Side-chain preferences of a nanobody against a Photorhabdus antirestriction protein

The nanobody covers a mostly helical surface of an antirestriction protein from Photorhabdus, where aromatic and aliphatic side chains lie among aspartates, a histidine and an arginine.

Target sequence: MFSTQSWLEALLKKMFFRRAIRLCPGYQGDFWEGRVLSNGIFYAVPTFQQQYRVFVEDNGFEGIMSAEAFGITVTLFSLYELADFSEQDDDIKAFHALYGYARGHSEAEKILAAID

Starting nanobody: EVQLVESGGGVVQPGGSLRLSCAASGFTFGLAYLYWYRQAAGIERELIASIDPLGDTDYVDSVKGRFTISRDNSENTMYLQMNSLRAEDTGLYYCAKSKGISSPSAVVRNEDRAVWGQGTLVTVSS

Here is the predicted structure of the unmutated complex.
Amino acid sequence: MFSTQSWLEALLKKMFFRRAIRLCPGYQGDFWEGRVLSNGIFYAVPTFQQQYRVFVEDNGFEGIMSAEAFGITVTLFSLYELADFSEQDDDIKAFHALYGYARGHSEAEKILAAID
Amino acid sequence: EVQLVESGGGVVQPGGSLRLSCAASGFTFGLAYLYWYRQAAGIERELIASIDPLGDTDYVDSVKGRFTISRDNSENTMYLQMNSLRAEDTGLYYCAKSKGISSPSAVVRNEDRAVWGQGTLVTVSS
Repeated sequence: MFSTQSWLEALLKKMFFRRAIRLCPGYQGDFWEGRVLSNGIFYAVPTFQQQYRVFVEDNGFEGIMSAEAFGITVTLFSLYELADFSEQDDDIKAFHALYGYARGHSEAEKILAAID
Repeated sequence: EVQLVESGGGVVQPGGSLRLSCAASGFTFGLAYLYWYRQAAGIERELIASIDPLGDTDYVDSVKGRFTISRDNSENTMYLQMNSLRAEDTGLYYCAKSKGISSPSAVVRNEDRAVWGQGTLVTVSS
């Protein structure tokens, strides 16, 4: 069952773009496209560049990611924060699903290190 | 306020078994990376087992095959089943939660990256 509320969608968007700014030195905005996989997994991918420099202050990760890997990383942080705020099972499951997808991604080592 | 409360420690003979529990509150349990550490007298805390939000586990070599970490998200509780206990397993056992999304590597390198319980004492003696 999808649970959709406009205020939750607005909050997620605000959290998402704040996170993108924090993770990408020199970020000047981007156009993001949503991805929804057949099993319902959601993430967004920036479109202006093919590669993004990522720095995570809390754990010291620094690396270059593809647009898809950077998008998954920003989405993982954002879904975690939303799920922690809402404590709703559907939000927790959305984080778990994307986390599981990320573990199988070709850039999994970078993604997992960034969220470490 | 994040709280972790360990229980189940005690005195057991070599070869015996104990099950430790970690009751958690103050955070969304189903999102957490959780760990068991132990500390023998005069030694720094040692990571022994970890469990991620999906239930995937990892162990240090010294406990593989003898210890099993598990979690029950409906009860907000993590467990450590300890079998075939040895004298060198004696120590204070802590559960820990990583801050944020984090992982075992950050906690292993910097204890400030975790929230810690008070510990439960396990004594393995004849």

All structures and binding outcomes here are computer predictions, not measurements. Residues are numbered sequentially along each chain, not by an antibody scheme. Each candidate makes one swap in the baseline, the best binder so far, and only improvements are carried forward.

The first candidate changes Ile101 to Ala in CDR3, where the isoleucine rests against target Phe77, Tyr80, Phe95 and Ile115. Against the baseline, it is predicted to be equivalent. Alanine still reaches Tyr80 and Phe95 and adds a backbone hydrogen bond with Ile115, which may offset the lost packing. Isoleucine stays.

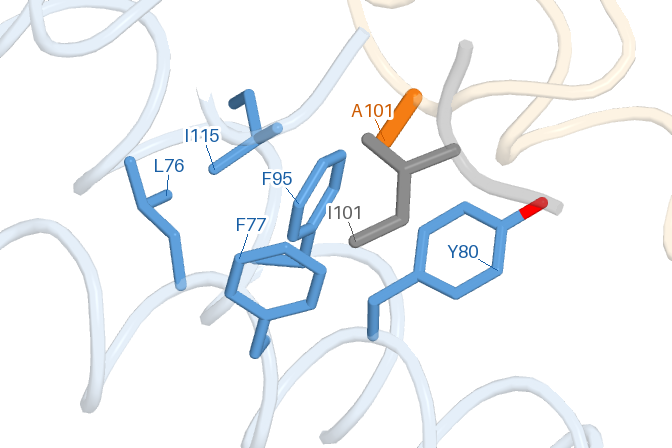
Ile101 to Ala, with the old side chain gray, the new one orange, and target residues including Phe77, Tyr80, Phe95 and Ile115 blue. Only one of the repeated predictions is pictured each time, with dashes for its possible hydrogen bonds; the discussion ignores those that don't recur across predictions.

In CDR2, Leu54 to Met replaces a side chain lying against target His96. In terms of predicted binding, this is neither a gain nor a loss. Methionine makes no lasting contact, suggesting that the leucine contributes little in this baseline.

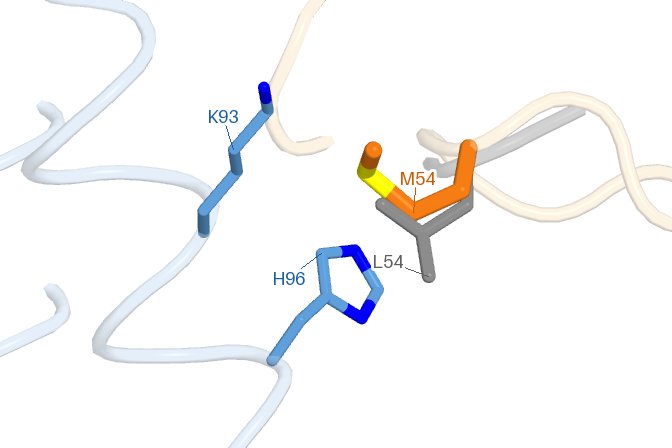
Leu54 to Met near target Lys93 and His96, with the old binder overlaid on the new pose.

Gly100 to Phe adds a ring where CDR3 only grazes target Tyr80. The computed result is a regression from the baseline. The binder can no longer be placed reliably, perhaps because the loop lacks room for a ring or needs glycine's backbone freedom.

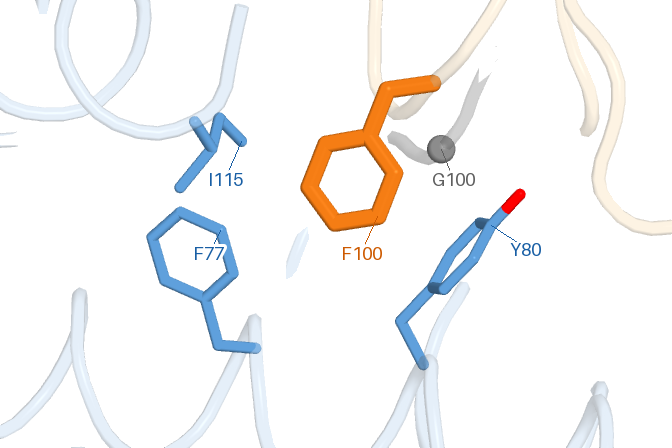
Binder Gly100 to Phe beside target Phe77, Tyr80 and Ile115.

Leu31 to Asn alters a CDR1 residue nestled among target Tyr80, Ala83, Asp84, Ile92 and Phe95. With asparagine installed, the binder is expected to be inferior. No dependable pose emerges, but a polar amide is plausibly a poor match for this largely nonpolar pocket.

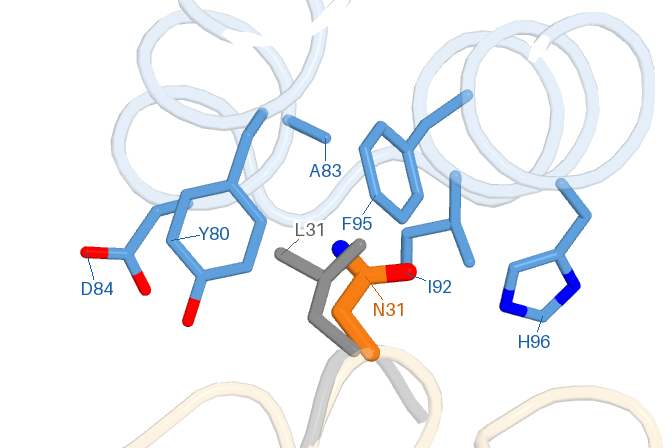
Leu31 to Asn, overlaid on the earlier pose, among target Tyr80, Ala83, Asp84, Ile92 and Phe95.

Asp56 to Asn neutralizes a CDR2 residue that forms a salt bridge with target Arg103. Compared with the baseline, predicted binding is far better, and the swap is carried forward. Asparagine only brushes Arg103, while binder Pro53 gains packing against target Phe95 and Tyr99. Binder Asp52 already pairs with that arginine, so a second carboxylate may cost more to strip of water than it returns, and removing the charge may let the loop settle against the aromatic rings.

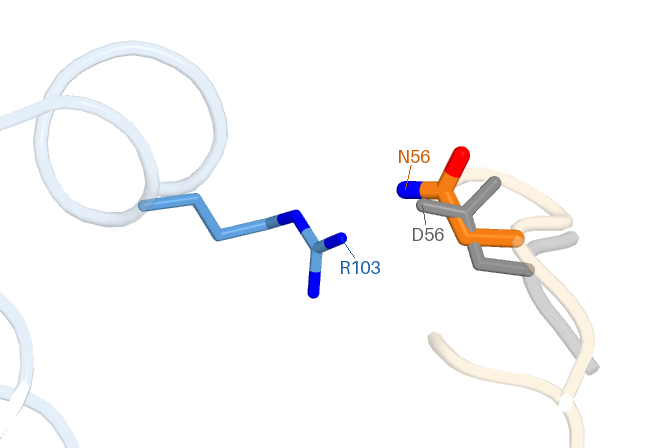
Asp56 to Asn beside target Arg103.

Asp112 to Gly changes a CDR3 residue with no stable hold on the target. For modelled binding, it is a step backward. Glycine makes no steady contact either. Binder Ser103 and Ser105 gain hydrogen bonds to target Asp116, but binder Thr28 loses its bond to the backbone of target Asp84. Target Ile115 also loses its backbone bond with binder Ile101 and its packing with binder Ser102. The effect looks indirect, possibly through a looser loop.

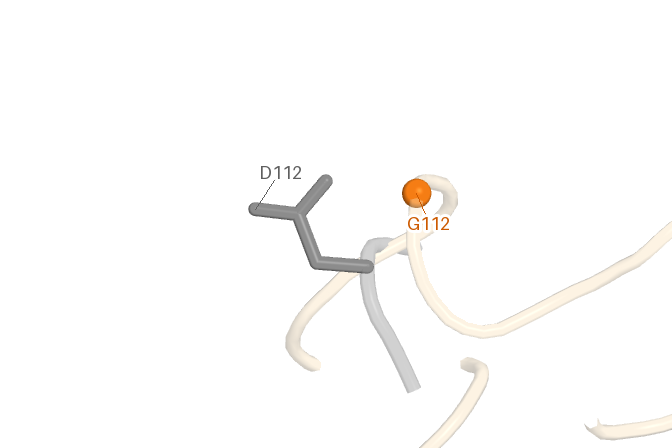
Binder Asp112 to Gly, with no target residue close enough to be drawn.

Ser102 to Val replaces a CDR3 residue that touches target Leu112 and Ile115 and pairs with the latter's backbone. The prediction is a regression from the baseline. Valine lies against target Tyr99 and Ile115 and makes backbone bonds with Ile115 and Asp116, while binder Ser103 and Ser105 also bond to Asp116. These contacts do not explain the decline.

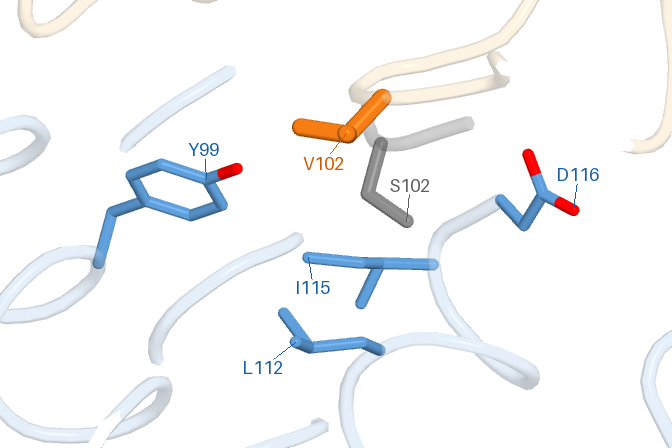
Ser102 to Val among target Tyr99, Leu112, Ile115 and Asp116.

Next door, Ser103 to Gly trims a residue that scarcely reaches target Asp116. With glycine in place, the binder is expected to be superior, and it becomes the baseline. Contact at this position stays faint, but the backbone of binder Ala106 gains a hydrogen bond to Asp116. Glycine may let the loop turn more easily.

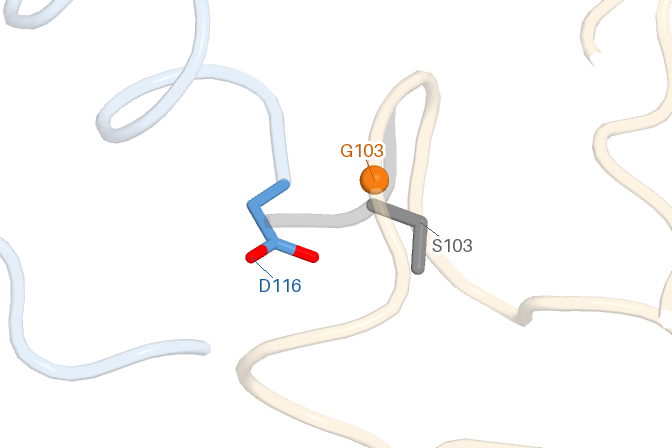
Binder Ser103 to Gly beside target Asp116.

Leu31 to Met returns to the leucine held by target Tyr80, Ala83, Asp84, Ile92 and Phe95. Set against the baseline, it is predicted to be far worse. The pose is too uncertain to assign contacts. Since both asparagine and nonpolar methionine fall short, the pocket probably favors leucine's branched shape as well as its hydrophobicity.

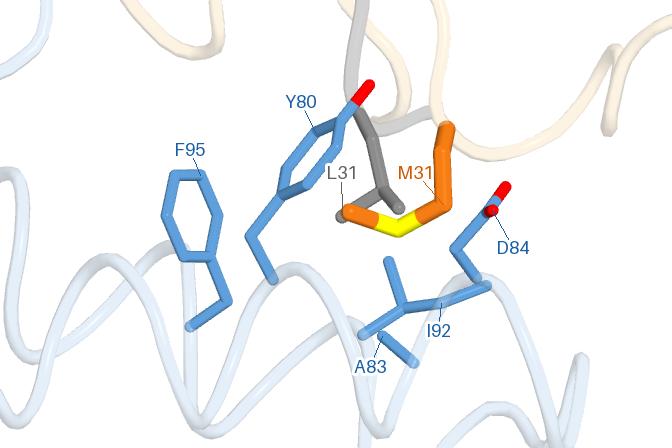
Leu31 to Met among target Tyr80, Ala83, Asp84, Ile92 and Phe95.

Asn56 to Gln lengthens the CDR2 amide, which in this baseline rests against target Arg103. In terms of predicted binding, it is a step backward. Glutamine holds no steady contact. Taken with the aspartate result, this suggests that the position suits a side chain that is both neutral and short.

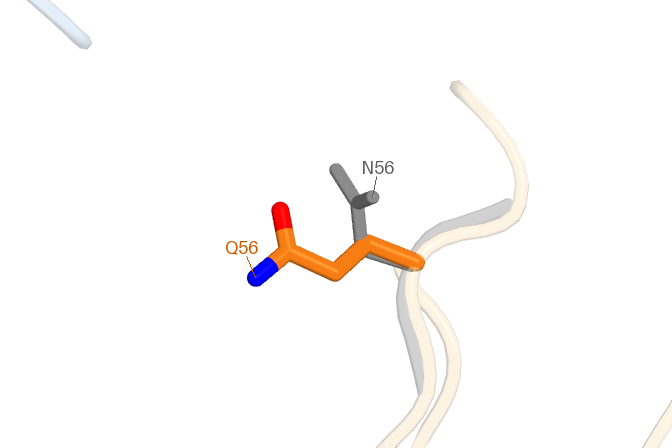
Asn56 to Gln, with the old binder overlaid on the new pose and no target residue close enough to be drawn.

Ala106 to Val enlarges the CDR3 residue whose backbone bonds to target Asp116. The computed result is an improvement on the baseline, and valine is kept. That hydrogen bond disappears and valine has no lasting partner on the target, so the contacts leave the gain unexplained. An effect on the loop's own shape is possible.

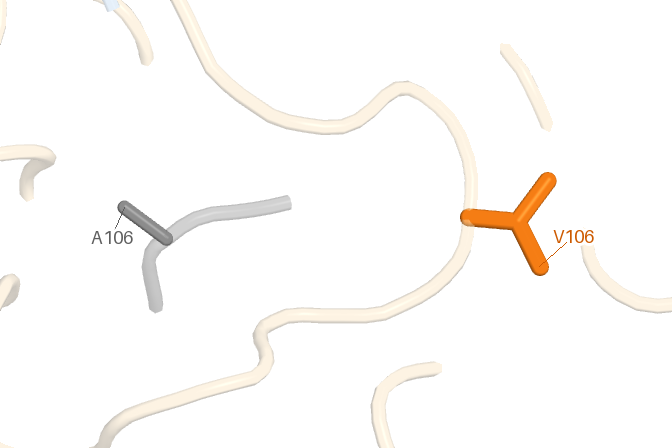
Ala106 to Val, with the old binder overlaid on the new pose and no target residue near enough to show.

Thr28 to Tyr replaces a CDR1 residue that hydrogen-bonds to the side chain and backbone of target Asp84 and leans on target Ile92. With tyrosine installed, the binder is expected to be far inferior. The ring lies against target Glu87 and the pose shifts. New contacts include binder Tyr33 and Asp52 with target His96, but binder Gly30 and Asp52 lose their bonds to target His96 and Tyr99, respectively, and binder Leu31 leaves target Phe95. The ring seems too large for threonine's site.

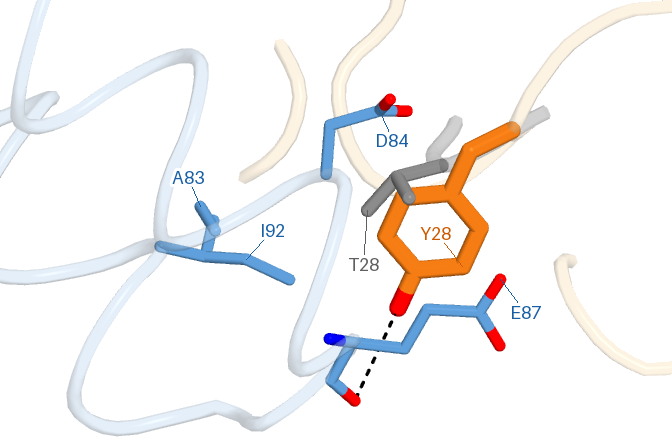
Thr28 to Tyr near target Ala83, Asp84, Glu87 and Ile92.

Ile101 to Gly removes the side chain lodged among target Phe77, Tyr80, Phe95 and Ile115, at a position now also backbone-bonded to Ile115. Relative to the baseline, predicted binding is far worse. Glycine keeps no stable contact, and binder Ser102 loses bonds to target Leu112 and Asp116. In the shifted pose, binder Arg113 bonds to the backbone of target Asp58. Alanine's tolerance in an earlier baseline suggests that even a methyl group supplies packing or backbone restraint that glycine cannot.

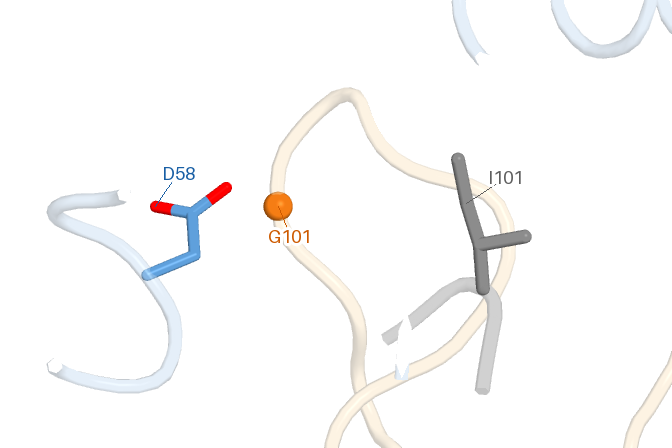
Ile101 to Gly with target Asp58, the old binder overlaid on the new pose.

Gly100 to Arg puts a long, charged side chain where the binder skims target Tyr80, Ile115 and Asp116. The prediction is a large regression. Despite the nearby aspartate, no reliable pose results. As with phenylalanine, crowding or backbone strain is a likely cause.

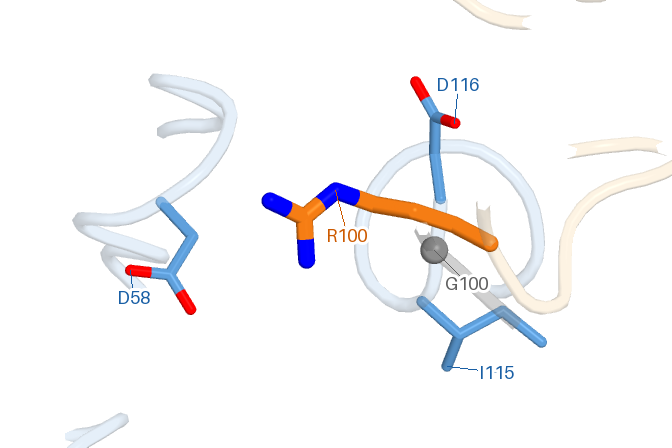
Binder Gly100 to Arg near target Asp58, Ile115 and Asp116.

Ser102 to Tyr replaces a serine now bonded to the backbones of target Leu112, Ile115 and Asp116. With tyrosine in place, the binder is expected to be equivalent, so serine stays. Tyrosine touches target Val56, Asp58, Asn59, Phe77, Ile115 and Asp116 and hydrogen-bonds to Asp58. Binder Gly103 gains a backbone bond with target Ile115 as binder Ile101 loses one. The broader contact may simply repay the loss of serine's bonds, a trade the shorter valine perhaps cannot make.

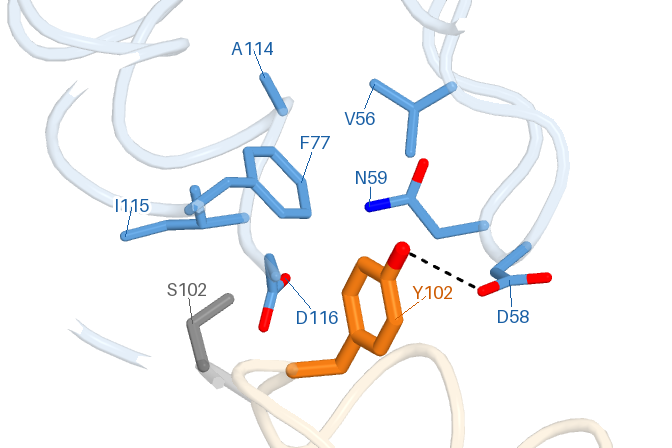
Ser102 to Tyr near target Asp58, Asn59, Phe77 and Ile115, with the old binder overlaid on the new pose.

Thr28 to Ile keeps the branching of the threonine that touches target Ile92 but removes the hydroxyl facing target Asp84. In terms of modelled binding, it is a large step backward. Isoleucine meets target Glu87 and Ile92 without bonding to Asp84. Both replacements of this threonine lose those bonds, which points to a need for a small, well-placed hydroxyl.

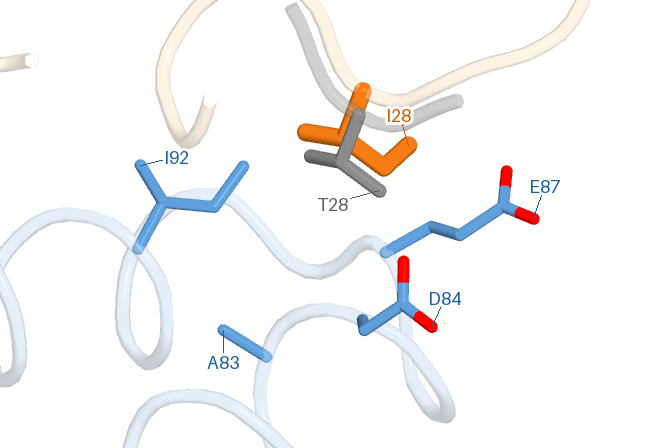
Thr28 to Ile near target Ala83, Asp84, Glu87 and Ile92.

Ile101 to Tyr introduces a polar aromatic where isoleucine meets target Phe77, Tyr80, Phe95 and Ile115. Against the baseline, it is predicted to be far worse. Tyrosine hydrogen-bonds to target Glu81 but gives up Phe95 and the backbone bond with Ile115, and binder Ser102 loses bonds to target Ile115 and Asp116. The bulky ring probably pries the loop away from the target's backbone.

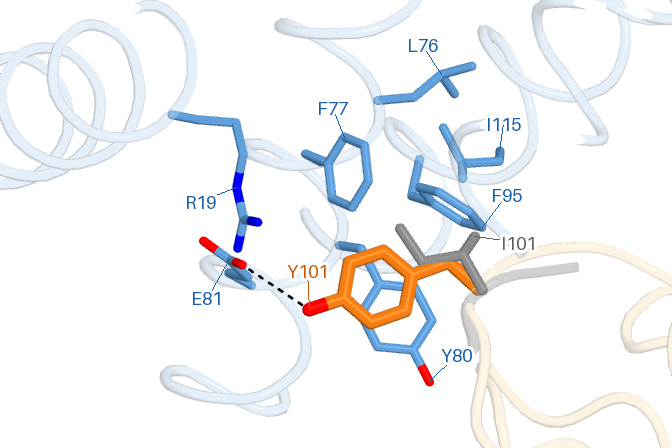
Ile101 to Tyr among target Phe77, Tyr80, Glu81, Phe95 and Ile115.

The best design overall combines Asp56 to Asn, Ser103 to Gly and Ala106 to Val. It is predicted to bind far better than the start, and its interface is modelled with confidence.

Final sequence: EVQLVESGGGVVQPGGSLRLSCAASGFTFGLAYLYWYRQAAGIERELIASIDPLGNTDYVDSVKGRFTISRDNSENTMYLQMNSLRAEDTGLYYCAKSKGISGPSVVVRNEDRAVWGQGTLVTVSS

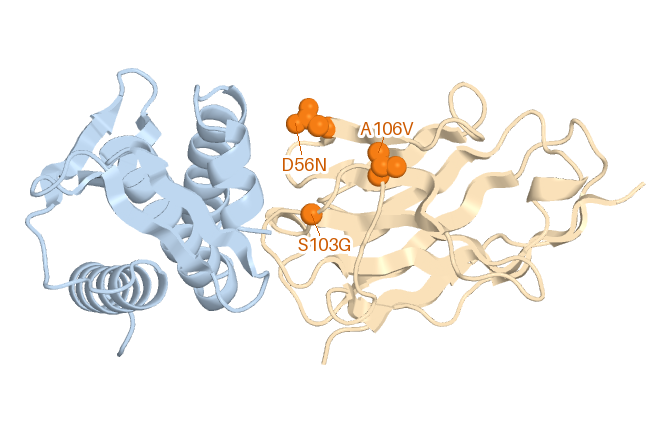
The whole final complex, with the target pale blue, the binder pale orange and the side chains that differ from the start as orange spheres.

The predictions favor a binder with two aliphatic anchors around target Tyr80 and Phe95. Binder position 31 prefers leucine to asparagine or methionine. Position 101 suits isoleucine, with alanine tolerated in the starting design, but neither glycine nor tyrosine. Hydrogen bonds flank these anchors, from binder Thr28 to target Asp84, from the backbone of binder Gly30 to target His96, and from binder Ser102 to the target backbone around Ile115. In CDR2, Pro53 and Leu54 cover target Phe95, Tyr99 and His96, while target Arg103 is best met by binder Asp52 together with a short, neutral Asn56.

Within CDR3, the predictions also favor glycine at 100 and 103, valine at 106 and aspartate at 112, probably for loop shape. They disfavor bulk at binder positions 28 and 100, valine at 102, and an acid or a longer amide at 56. Extra contacts alone do not ensure better predicted binding on this surface.